# Mutating an antibody against a tetratricopeptide repeat protein

The antibody covers a mostly helical surface on a tetratricopeptide repeat protein from Muribaculaceae. Arginines, histidines and acidic residues make up much of this surface, alongside a more hydrophobic stretch containing methionine, tyrosine and leucine.

Target sequence: MSIPSHILNLIENNAVDEAIVSLDRFIEESGDSAEAYFQRGKLHWQAGHRREAINDYHRAVDIDSASPAREALRLSMSIMNFYNTDLYNP

Starting antibody Fv: VH: QVQLVQSGGGLVQPGGSLRVSCAASGFTLSDYDMDWVRQAPGKGFEWVGRSENILEGYTTEYAASVRGRFTISRHTSEDLLYLELNTVKTEDTAVYFCARLTLRLSPKGLLTLITDIWGQGTMVTVSS VL: DIQMTQSPSSVSASVGDRVIITCRASQGILYMVAWYQQKPGRAPRLLIYDASNLQSGVPSRFSGRGSGTEFTLTINSLQPEDFATYYCQQVYREQHTFGGGTKVEIK

Folding the sequences together gives this model.
Amino acid sequence: MSIPSHILNLIENNAVDEAIVSLDRFIEESGDSAEAYFQRGKLHWQAGHRREAINDYHRAVDIDSASPAREALRLSMSIMNFYNTDLYNP
Amino acid sequence: QVQLVQSGGGLVQPGGSLRVSCAASGFTLSDYDMDWVRQAPGKGFEWVGRSENILEGYTTEYAASVRGRFTISRHTSEDLLYLELNTVKTEDTAVYFCARLTLRLSPKGLLTLITDIWGQGTMVTVSS
Amino acid sequence: DIQMTQSPSSVSASVGDRVIITCRASQGILYMVAWYQQKPGRAPRLLIYDASNLQSGVPSRFSGRGSGTEFTLTINSLQPEDFATYYCQQVYREQHTFGGGTKVEIK
């Protein structure tokens, strides 16, 4: 299922919070979409929601192993591990 | 042993201000993201806000119900967490808890959070 | 915000009973649910994280299951110390929201 053009416009115009809310609704109504998870992951990352971003990238890769979310996941996990060196596996 | 010890609180009039404090015992508070959560008498829990750890610069986030009125801060040299309640309303009457967040990587590769340590709670009563 | 609807609001039970508490999320939250026990005047105690994982030091009579939007906490063979209020919490989004609670009372 392709992302609707009105959501793509929100992303292009950097309306981060509105785009996330619109993608939430789109995913709930239309089901899983690797592209939708990838785009929502990027928006979460931009908003400083690192955990949510990583989880969306992981969901995108689970759906489509060739998704660009694969590289995004590797990079974002590297950063998350830096901020959480002593905490993530006590 | 690992625990969170809270202090402050008490009675305050509507429109007033009050500070509650949270200190770690057995671990370094600045290494952890920390939540404030409140519970009105006889009610459930409401998330109040979060202070991210020192590597994140102690950045903060707030629930809409308190944004602009409450401030979360950290004492840089004493390793303390504060919640400052300003312009308080009667609906702010609650027990306030500080809580430690621990990030986990699940076996399926997802990041989850555990709220593993809670302070004992601090009562704030807003009454005229 | 993700709403967590918890049921029942209370249950009367006897020692040895099996108690089941249900929590429903307003949208899919994967398995990112925690369960807490709270006794009057005390802080909550974490029982279950990630829907089904038992926290260290919690008796095995507590169990959790669920994913997506439906989650349960089960107390198998209720003990006297289990009379308390139980809460679910979603940890899927940054603004963690809680269920309304289930008070487990002695019959």

All structures and binding effects here are computed, not measured. Numbering is sequential along each chain, and antibody residues are marked heavy or light. Each step mutates the parent sequence, meaning the best design so far.

## Step 1: Heavy L111T and light L30I

Heavy L111, in CDR-H3, lies against target R51, I54 and M80, and its backbone hydrogen-bonds to R51 and N55. Light L30, in CDR-L1, grazes target R59.

The predicted effect on affinity is strongly detrimental. The variant cannot be placed reliably on the target. Threonine may be too small and polar to replace leucine, although the light mutation could contribute.

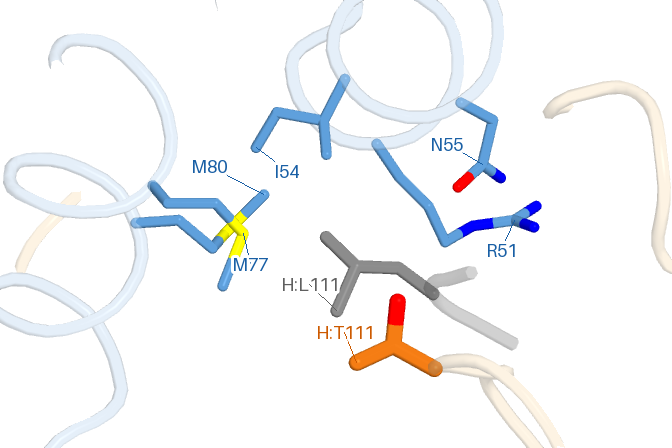
Heavy L111T is overlaid on the parent complex near target R51, I54 and M80, with the old side chain gray, the new one orange and target residues blue. Each close-up shows one of several predicted models, with close polar atoms joined by dashes; the description keeps to bonds found in a majority of the models.

## Step 2: Heavy L105P and L113F

Within CDR-H3, heavy L105 brushes target M77 and Y88, while heavy L113 rests on target R51.

With both mutations, the binder likely ranks far below the parent sequence. No dependable complex emerges. Proline may distort the loop, or phenylalanine may crowd the arginine.

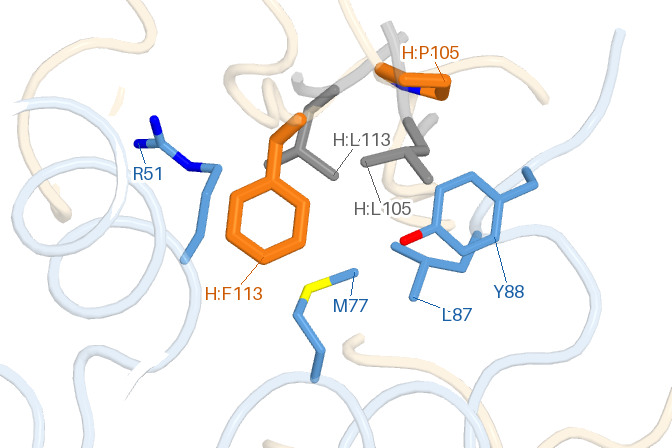
Heavy L105P and L113F appear with target R51, M77 and Y88.

## Step 3: Heavy D31N and light L30P

Heavy D31, in CDR-H1, has no lasting target contact, and light L30 just reaches target R59.

This variant is predicted to engage the target far less strongly than the parent. Its placement is uncertain. The sparse original contacts do not explain the loss, though proline might disturb CDR-L1, where light Q27 and G28 meet target E28.

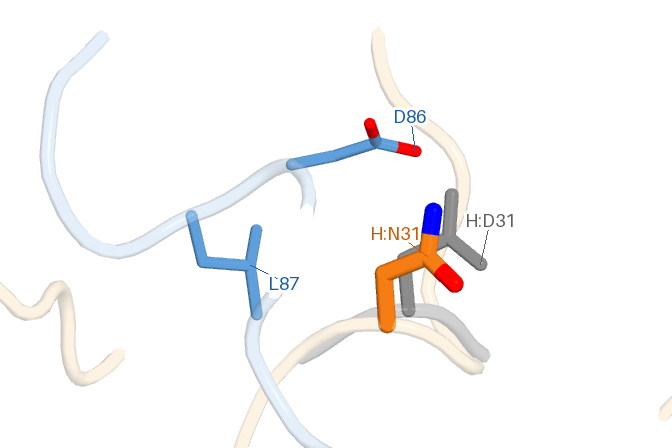
Heavy D31N is overlaid on the parent complex beside target D86 and L87.

## Step 4: Heavy L103I

Heavy L103, in CDR-H3, sits against target R51, M80 and N84.

Once isoleucine is introduced, the modelled interaction strengthens, and this variant becomes the parent. Heavy I103 contacts target L87 instead. Branching nearer the backbone may seat the loop better while preserving hydrophobicity, but the contacts alone do not explain the gain.

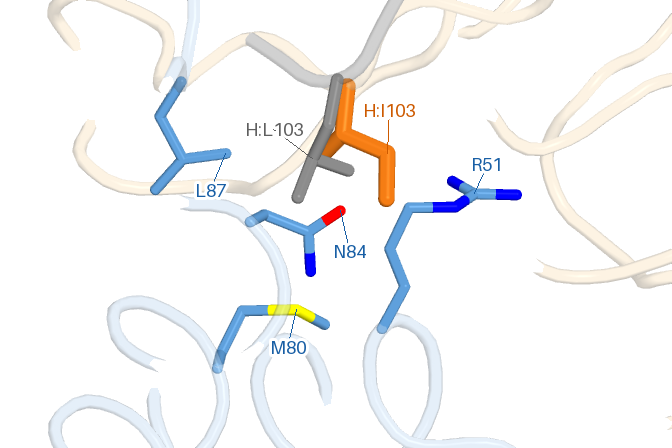
Heavy L103I is shown among target R51, M80, N84 and L87.

## Step 5: Heavy E52D and L105F

Heavy E52, in CDR-H2, skims target G48 and R50. Heavy L105 now lightly touches target Y88 and N89.

The resulting complex is likely looser than the parent's. Heavy F105 lies against target M77 and Y88, but the shorter heavy D52 has no steady partner. Heavy L111 also loses its backbone bond to target R51 and its contact with M77, suggesting that new packing comes at a cost elsewhere in the loop.

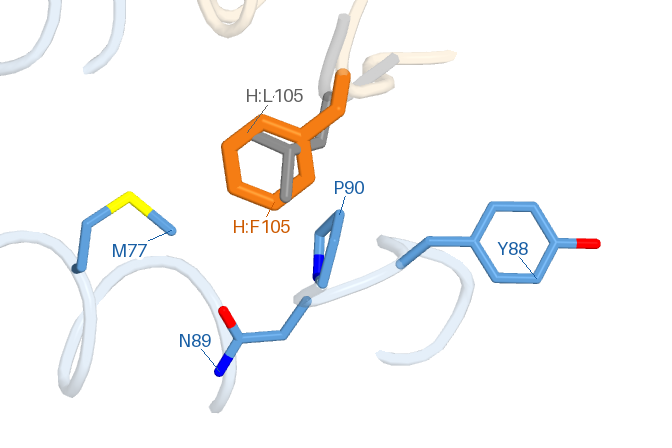
Heavy L105F appears beside target M77, Y88 and N89.

## Step 6: Heavy I103F and G109D

Heavy I103 rests on target L87, while heavy G109, also in CDR-H3, grazes target H58.

As for this pair, predicted binding is much looser. No reliable arrangement is found. The aromatic ring may be too bulky, or the loop may need glycine's flexibility.

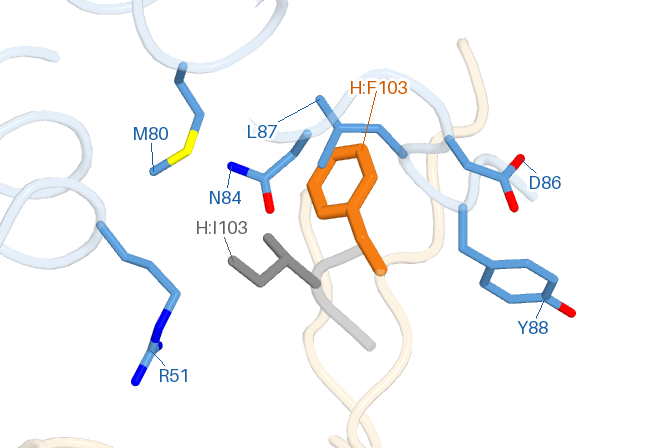
Heavy I103F is overlaid on the parent complex near target M80, N84 and L87.

## Step 7: Heavy I103Y

Tyrosine replaces heavy I103, the neighbour of target L87.

The expected effect on affinity is severely detrimental. The antibody has no well-defined position on the target. Both aromatic replacements occur in poor variants, which suggests limited room here.

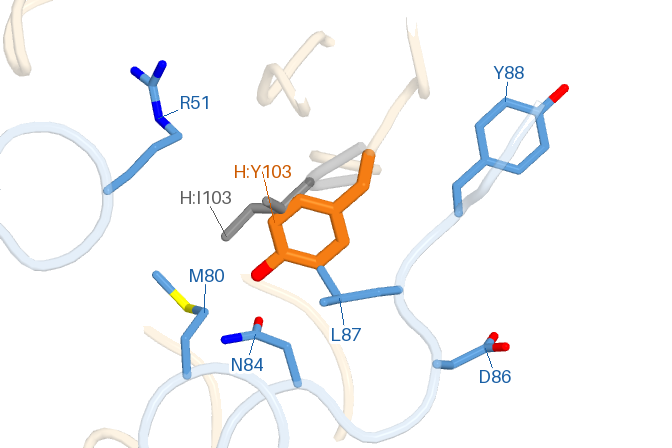
Heavy I103Y is overlaid on the parent complex near target R51, M80 and L87.

## Step 8: Heavy E56Q and light E94D

Heavy E56, in CDR-H2, forms a salt bridge with target R50 and touches Y83. Light E94, in CDR-L3, hydrogen-bonds to target H49 and, through its backbone, to target E52.

With these mutations, the binder likely ranks above the parent, and both are kept. Heavy Q56 hydrogen-bonds to target R50 and still touches Y83. Light D94 gains a salt bridge with target R51, though it lies near the like-charged target E52. Heavy E61, in the framework, gains a hydrogen bond to target H49. The shorter acid may suit the arginine better, but neither mutation is tested alone.

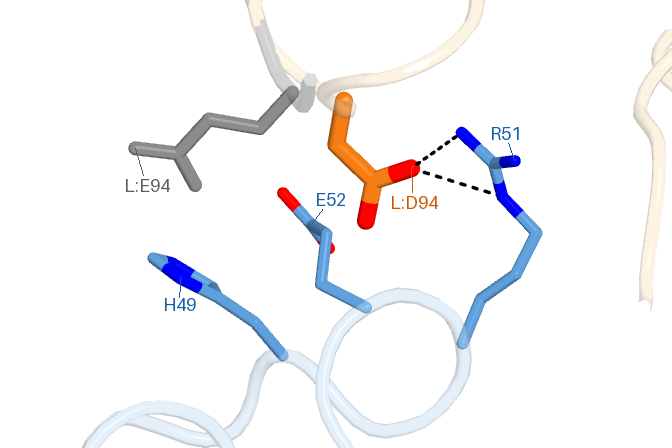
Light E94D is shown with target H49, R51 and E52.

## Step 9: Heavy L105K

In this parent, heavy L105 shares a backbone-to-backbone hydrogen bond with target Y88.

The lysine variant is predicted to engage the target about as strongly as the parent, which is retained. Heavy K105 merely brushes target L87, so the lost bond seems dispensable.

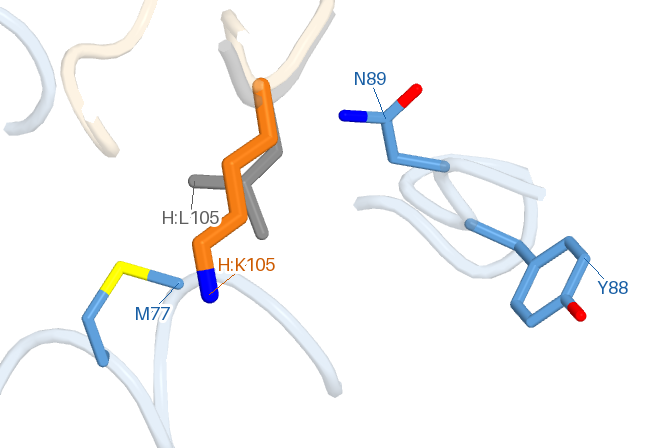
Heavy L105K appears near target M77, Y88 and N89.

## Step 10: Light Q55H

Light Q55, in CDR-L2, makes no consistent contact with the target.

Once histidine is introduced, the computed interaction persists essentially unaltered, and the parent stays. Heavy L113 gains contact with target R51, but light H55 remains outside the interface, probably explaining the tolerance.

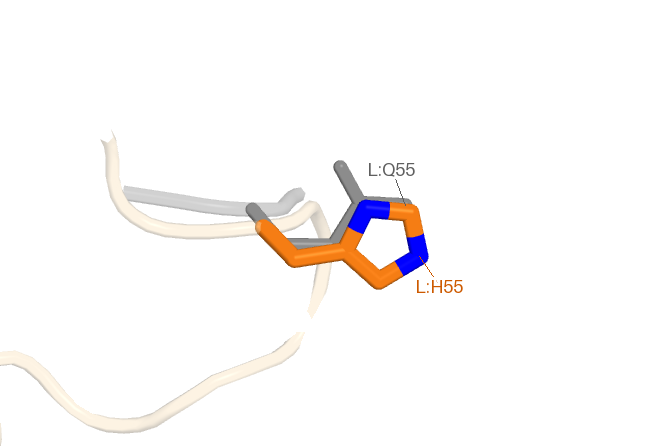
Light Q55H is shown with no target residue close enough to draw.

## Step 11: Heavy I103L and L105R

Heavy I103 touches target L87, and the backbone of heavy L105 bonds to target Y88.

The complex bearing both mutations is likely little different from the parent's, so neither is kept. Heavy L103 meets target R51, M80, N84 and L87, heavy R105 meets target M77, L87 and N89, and heavy L113 meets target R51. Broader contact need not improve predicted binding, and the mutations may offset each other.

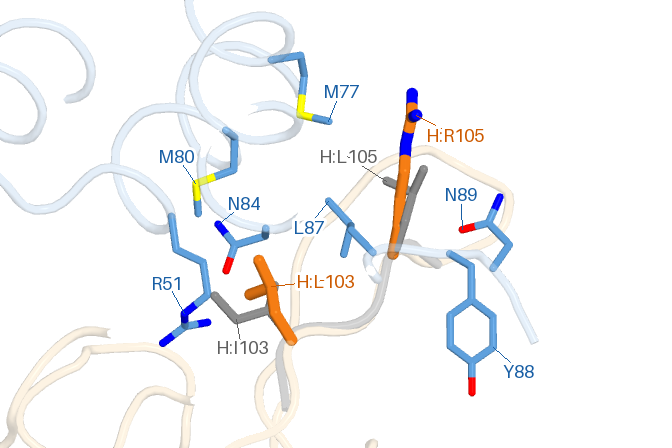
Heavy I103L and L105R appear among target R51, M77, M80 and L87.

## Step 12: Heavy L55Q and T112R

Heavy L55, in CDR-H2, leans on target Y83. Heavy T112, in CDR-H3, grazes target R51.

For this pair, far looser binding is predicted. No trustworthy complex results. Glutamine may weaken a hydrophobic contact, or the new arginine may repel target R51.

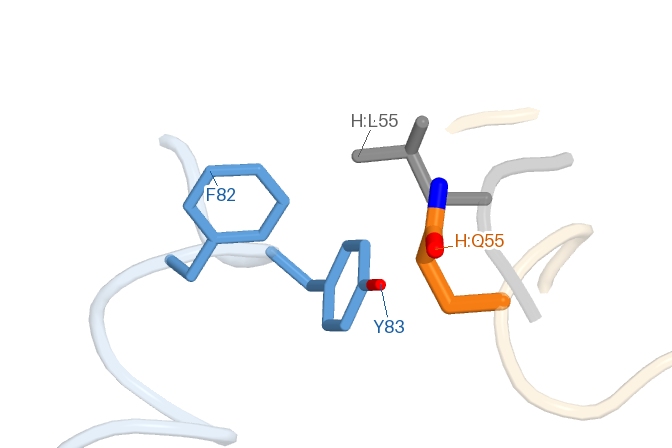
Heavy L55Q is shown beside target F82 and Y83.

## Step 13: Heavy K108S and T112R

Heavy K108, in CDR-H3, bonds through its backbone to target H58, while heavy T112 lies at the edge of target R51.

The computed effect on affinity is strongly detrimental. Placement is again unreliable. Suspicion falls on heavy T112R, which is shared with the previous step.

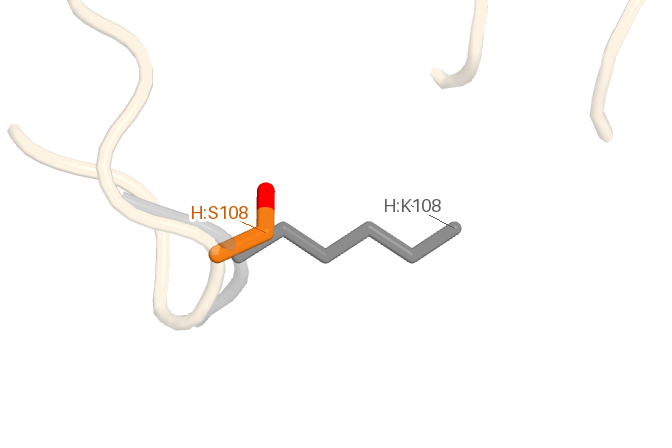
Heavy K108S is shown with no target residue within drawing distance.

## Step 14: Heavy K108S and light V91T

Both original residues hydrogen-bond through their backbones, heavy K108 to target H58 and light V91, in CDR-L3, to target R51.

With these mutations, the binder likely ranks above the parent and replaces it. Heavy S108 only skims target H58. Light T91 keeps its bond to target R51, which gains a backbone bond from light Y92 and contact with heavy L113. Light R93 loses packing against target E52. A snugger fit around target R51 may explain the gain, which cannot be assigned to either mutation.

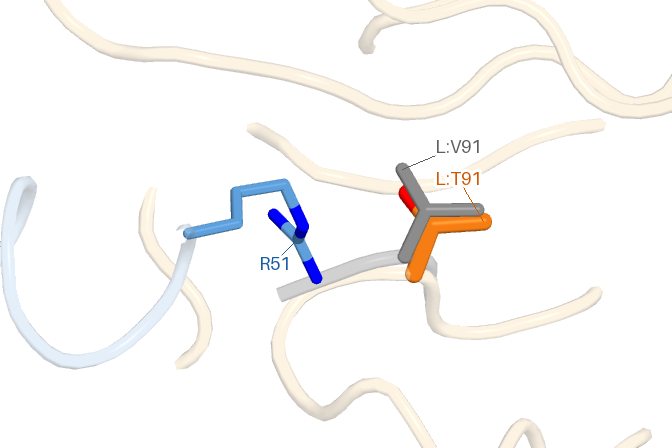
Light V91T appears next to target R51.

## Step 15: Heavy L55Q and Q56N

Heavy L55 and Q56 both lie against target Y83, and the glutamine hydrogen-bonds to target R50.

This variant is expected to engage the target far less strongly than the parent. Heavy Q55 still touches target Y83, while heavy N56 bonds to and rests on target R50 but leaves the tyrosine. Poorer hydrophobic cover of that ring may contribute.

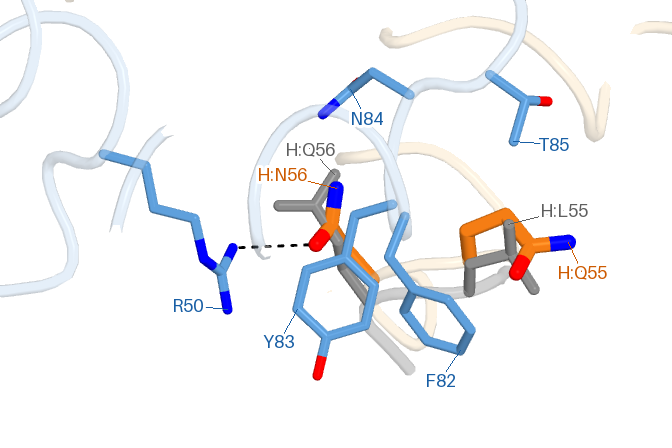
Heavy L55Q and Q56N are shown with target R50, F82 and Y83.

## Step 16: Heavy T112R

Heavy T112, in marginal contact with target R51, now changes alone.

Once arginine is introduced, the predicted interaction weakens sharply. No credible placement remains. This mutation suffices for a large loss, plausibly by putting bulk and positive charge beside target R51.

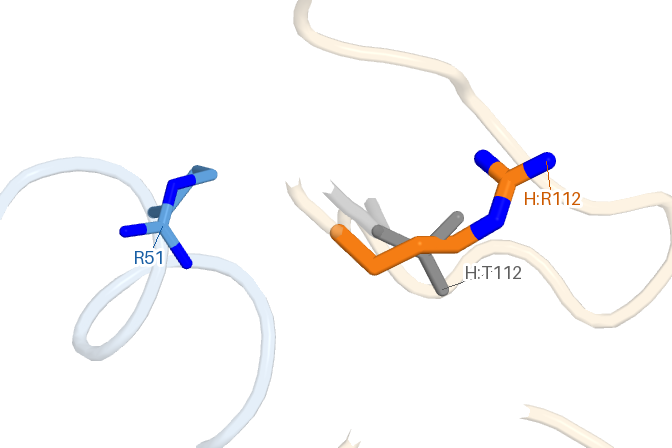
Heavy T112R appears beside target R51.

## Step 17: Heavy Q56N

Heavy Q56, which bonds to target R50 and touches Y83, is shortened by one methylene group.

The resulting complex is likely much looser than the parent's. Heavy N56 keeps both interactions, so the contacts do not explain the loss, although shorter reach might strain them. This mutation could account for step 15 without heavy L55Q.

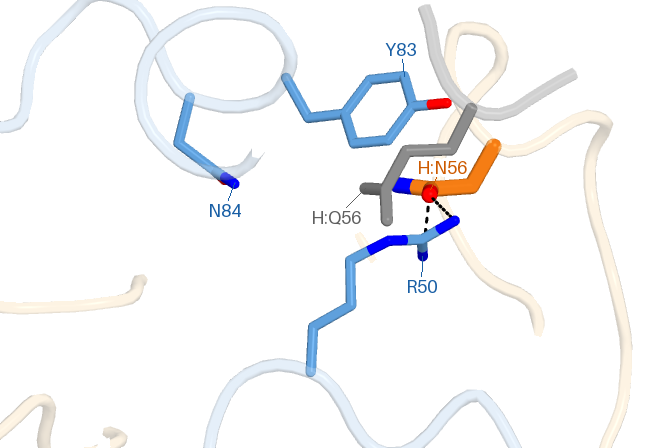
Heavy Q56N is shown with target R50, Y83 and N84.

## What the target wants from a binder

The best design comes from step 14 and is predicted to bind far better than the start, with a confidently modelled interface. It carries heavy E56Q, L103I and K108S with light V91T and E94D.

Final sequence: VH: QVQLVQSGGGLVQPGGSLRVSCAASGFTLSDYDMDWVRQAPGKGFEWVGRSENILQGYTTEYAASVRGRFTISRHTSEDLLYLELNTVKTEDTAVYFCARLTIRLSPSGLLTLITDIWGQGTMVTVSS VL: DIQMTQSPSSVSASVGDRVIITCRASQGILYMVAWYQQKPGRAPRLLIYDASNLQSGVPSRFSGRGSGTEFTLTINSLQPEDFATYYCQQTYRDQHTFGGGTKVEIK

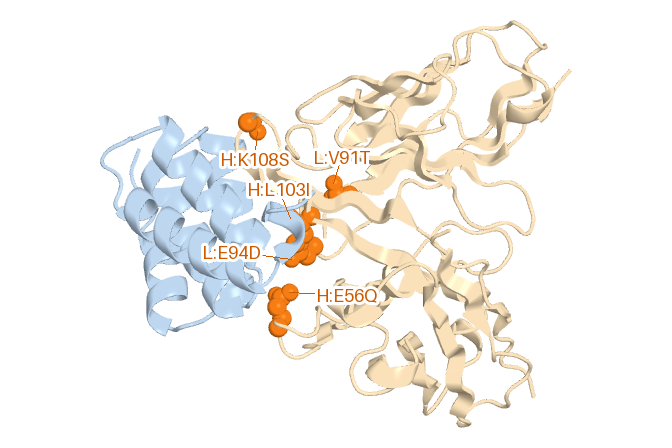
The whole final complex shows the target in pale blue, the binder in pale orange and the mutated side chains as orange spheres.

The predictions favor surrounding target R51 with both chains. Heavy L111 and L113 supply aliphatic packing, heavy L111 and light T91 and Y92 supply backbone hydrogen bonds, and light D94 supplies a short acid. Elsewhere, heavy L110 covers target N55 and H58, and light R93 pairs its positive charge with target D24 and E52.

Toward the hydrophobic stretch, they favor isoleucine at heavy 103 against target L87, with heavy L55 retained against target Y83. At heavy 56, glutamine spans target R50 and Y83 and is strongly preferred to asparagine. Heavy 105 tolerates long basic side chains, and light 55 tolerates histidine.

The clearest things to avoid are tyrosine at heavy 103, arginine at heavy 112 and asparagine at heavy 56. Prolines at heavy 105 or light 30, phenylalanine at heavy 103 and threonine at heavy 111 also look unfavorable, although that evidence comes only from paired mutations.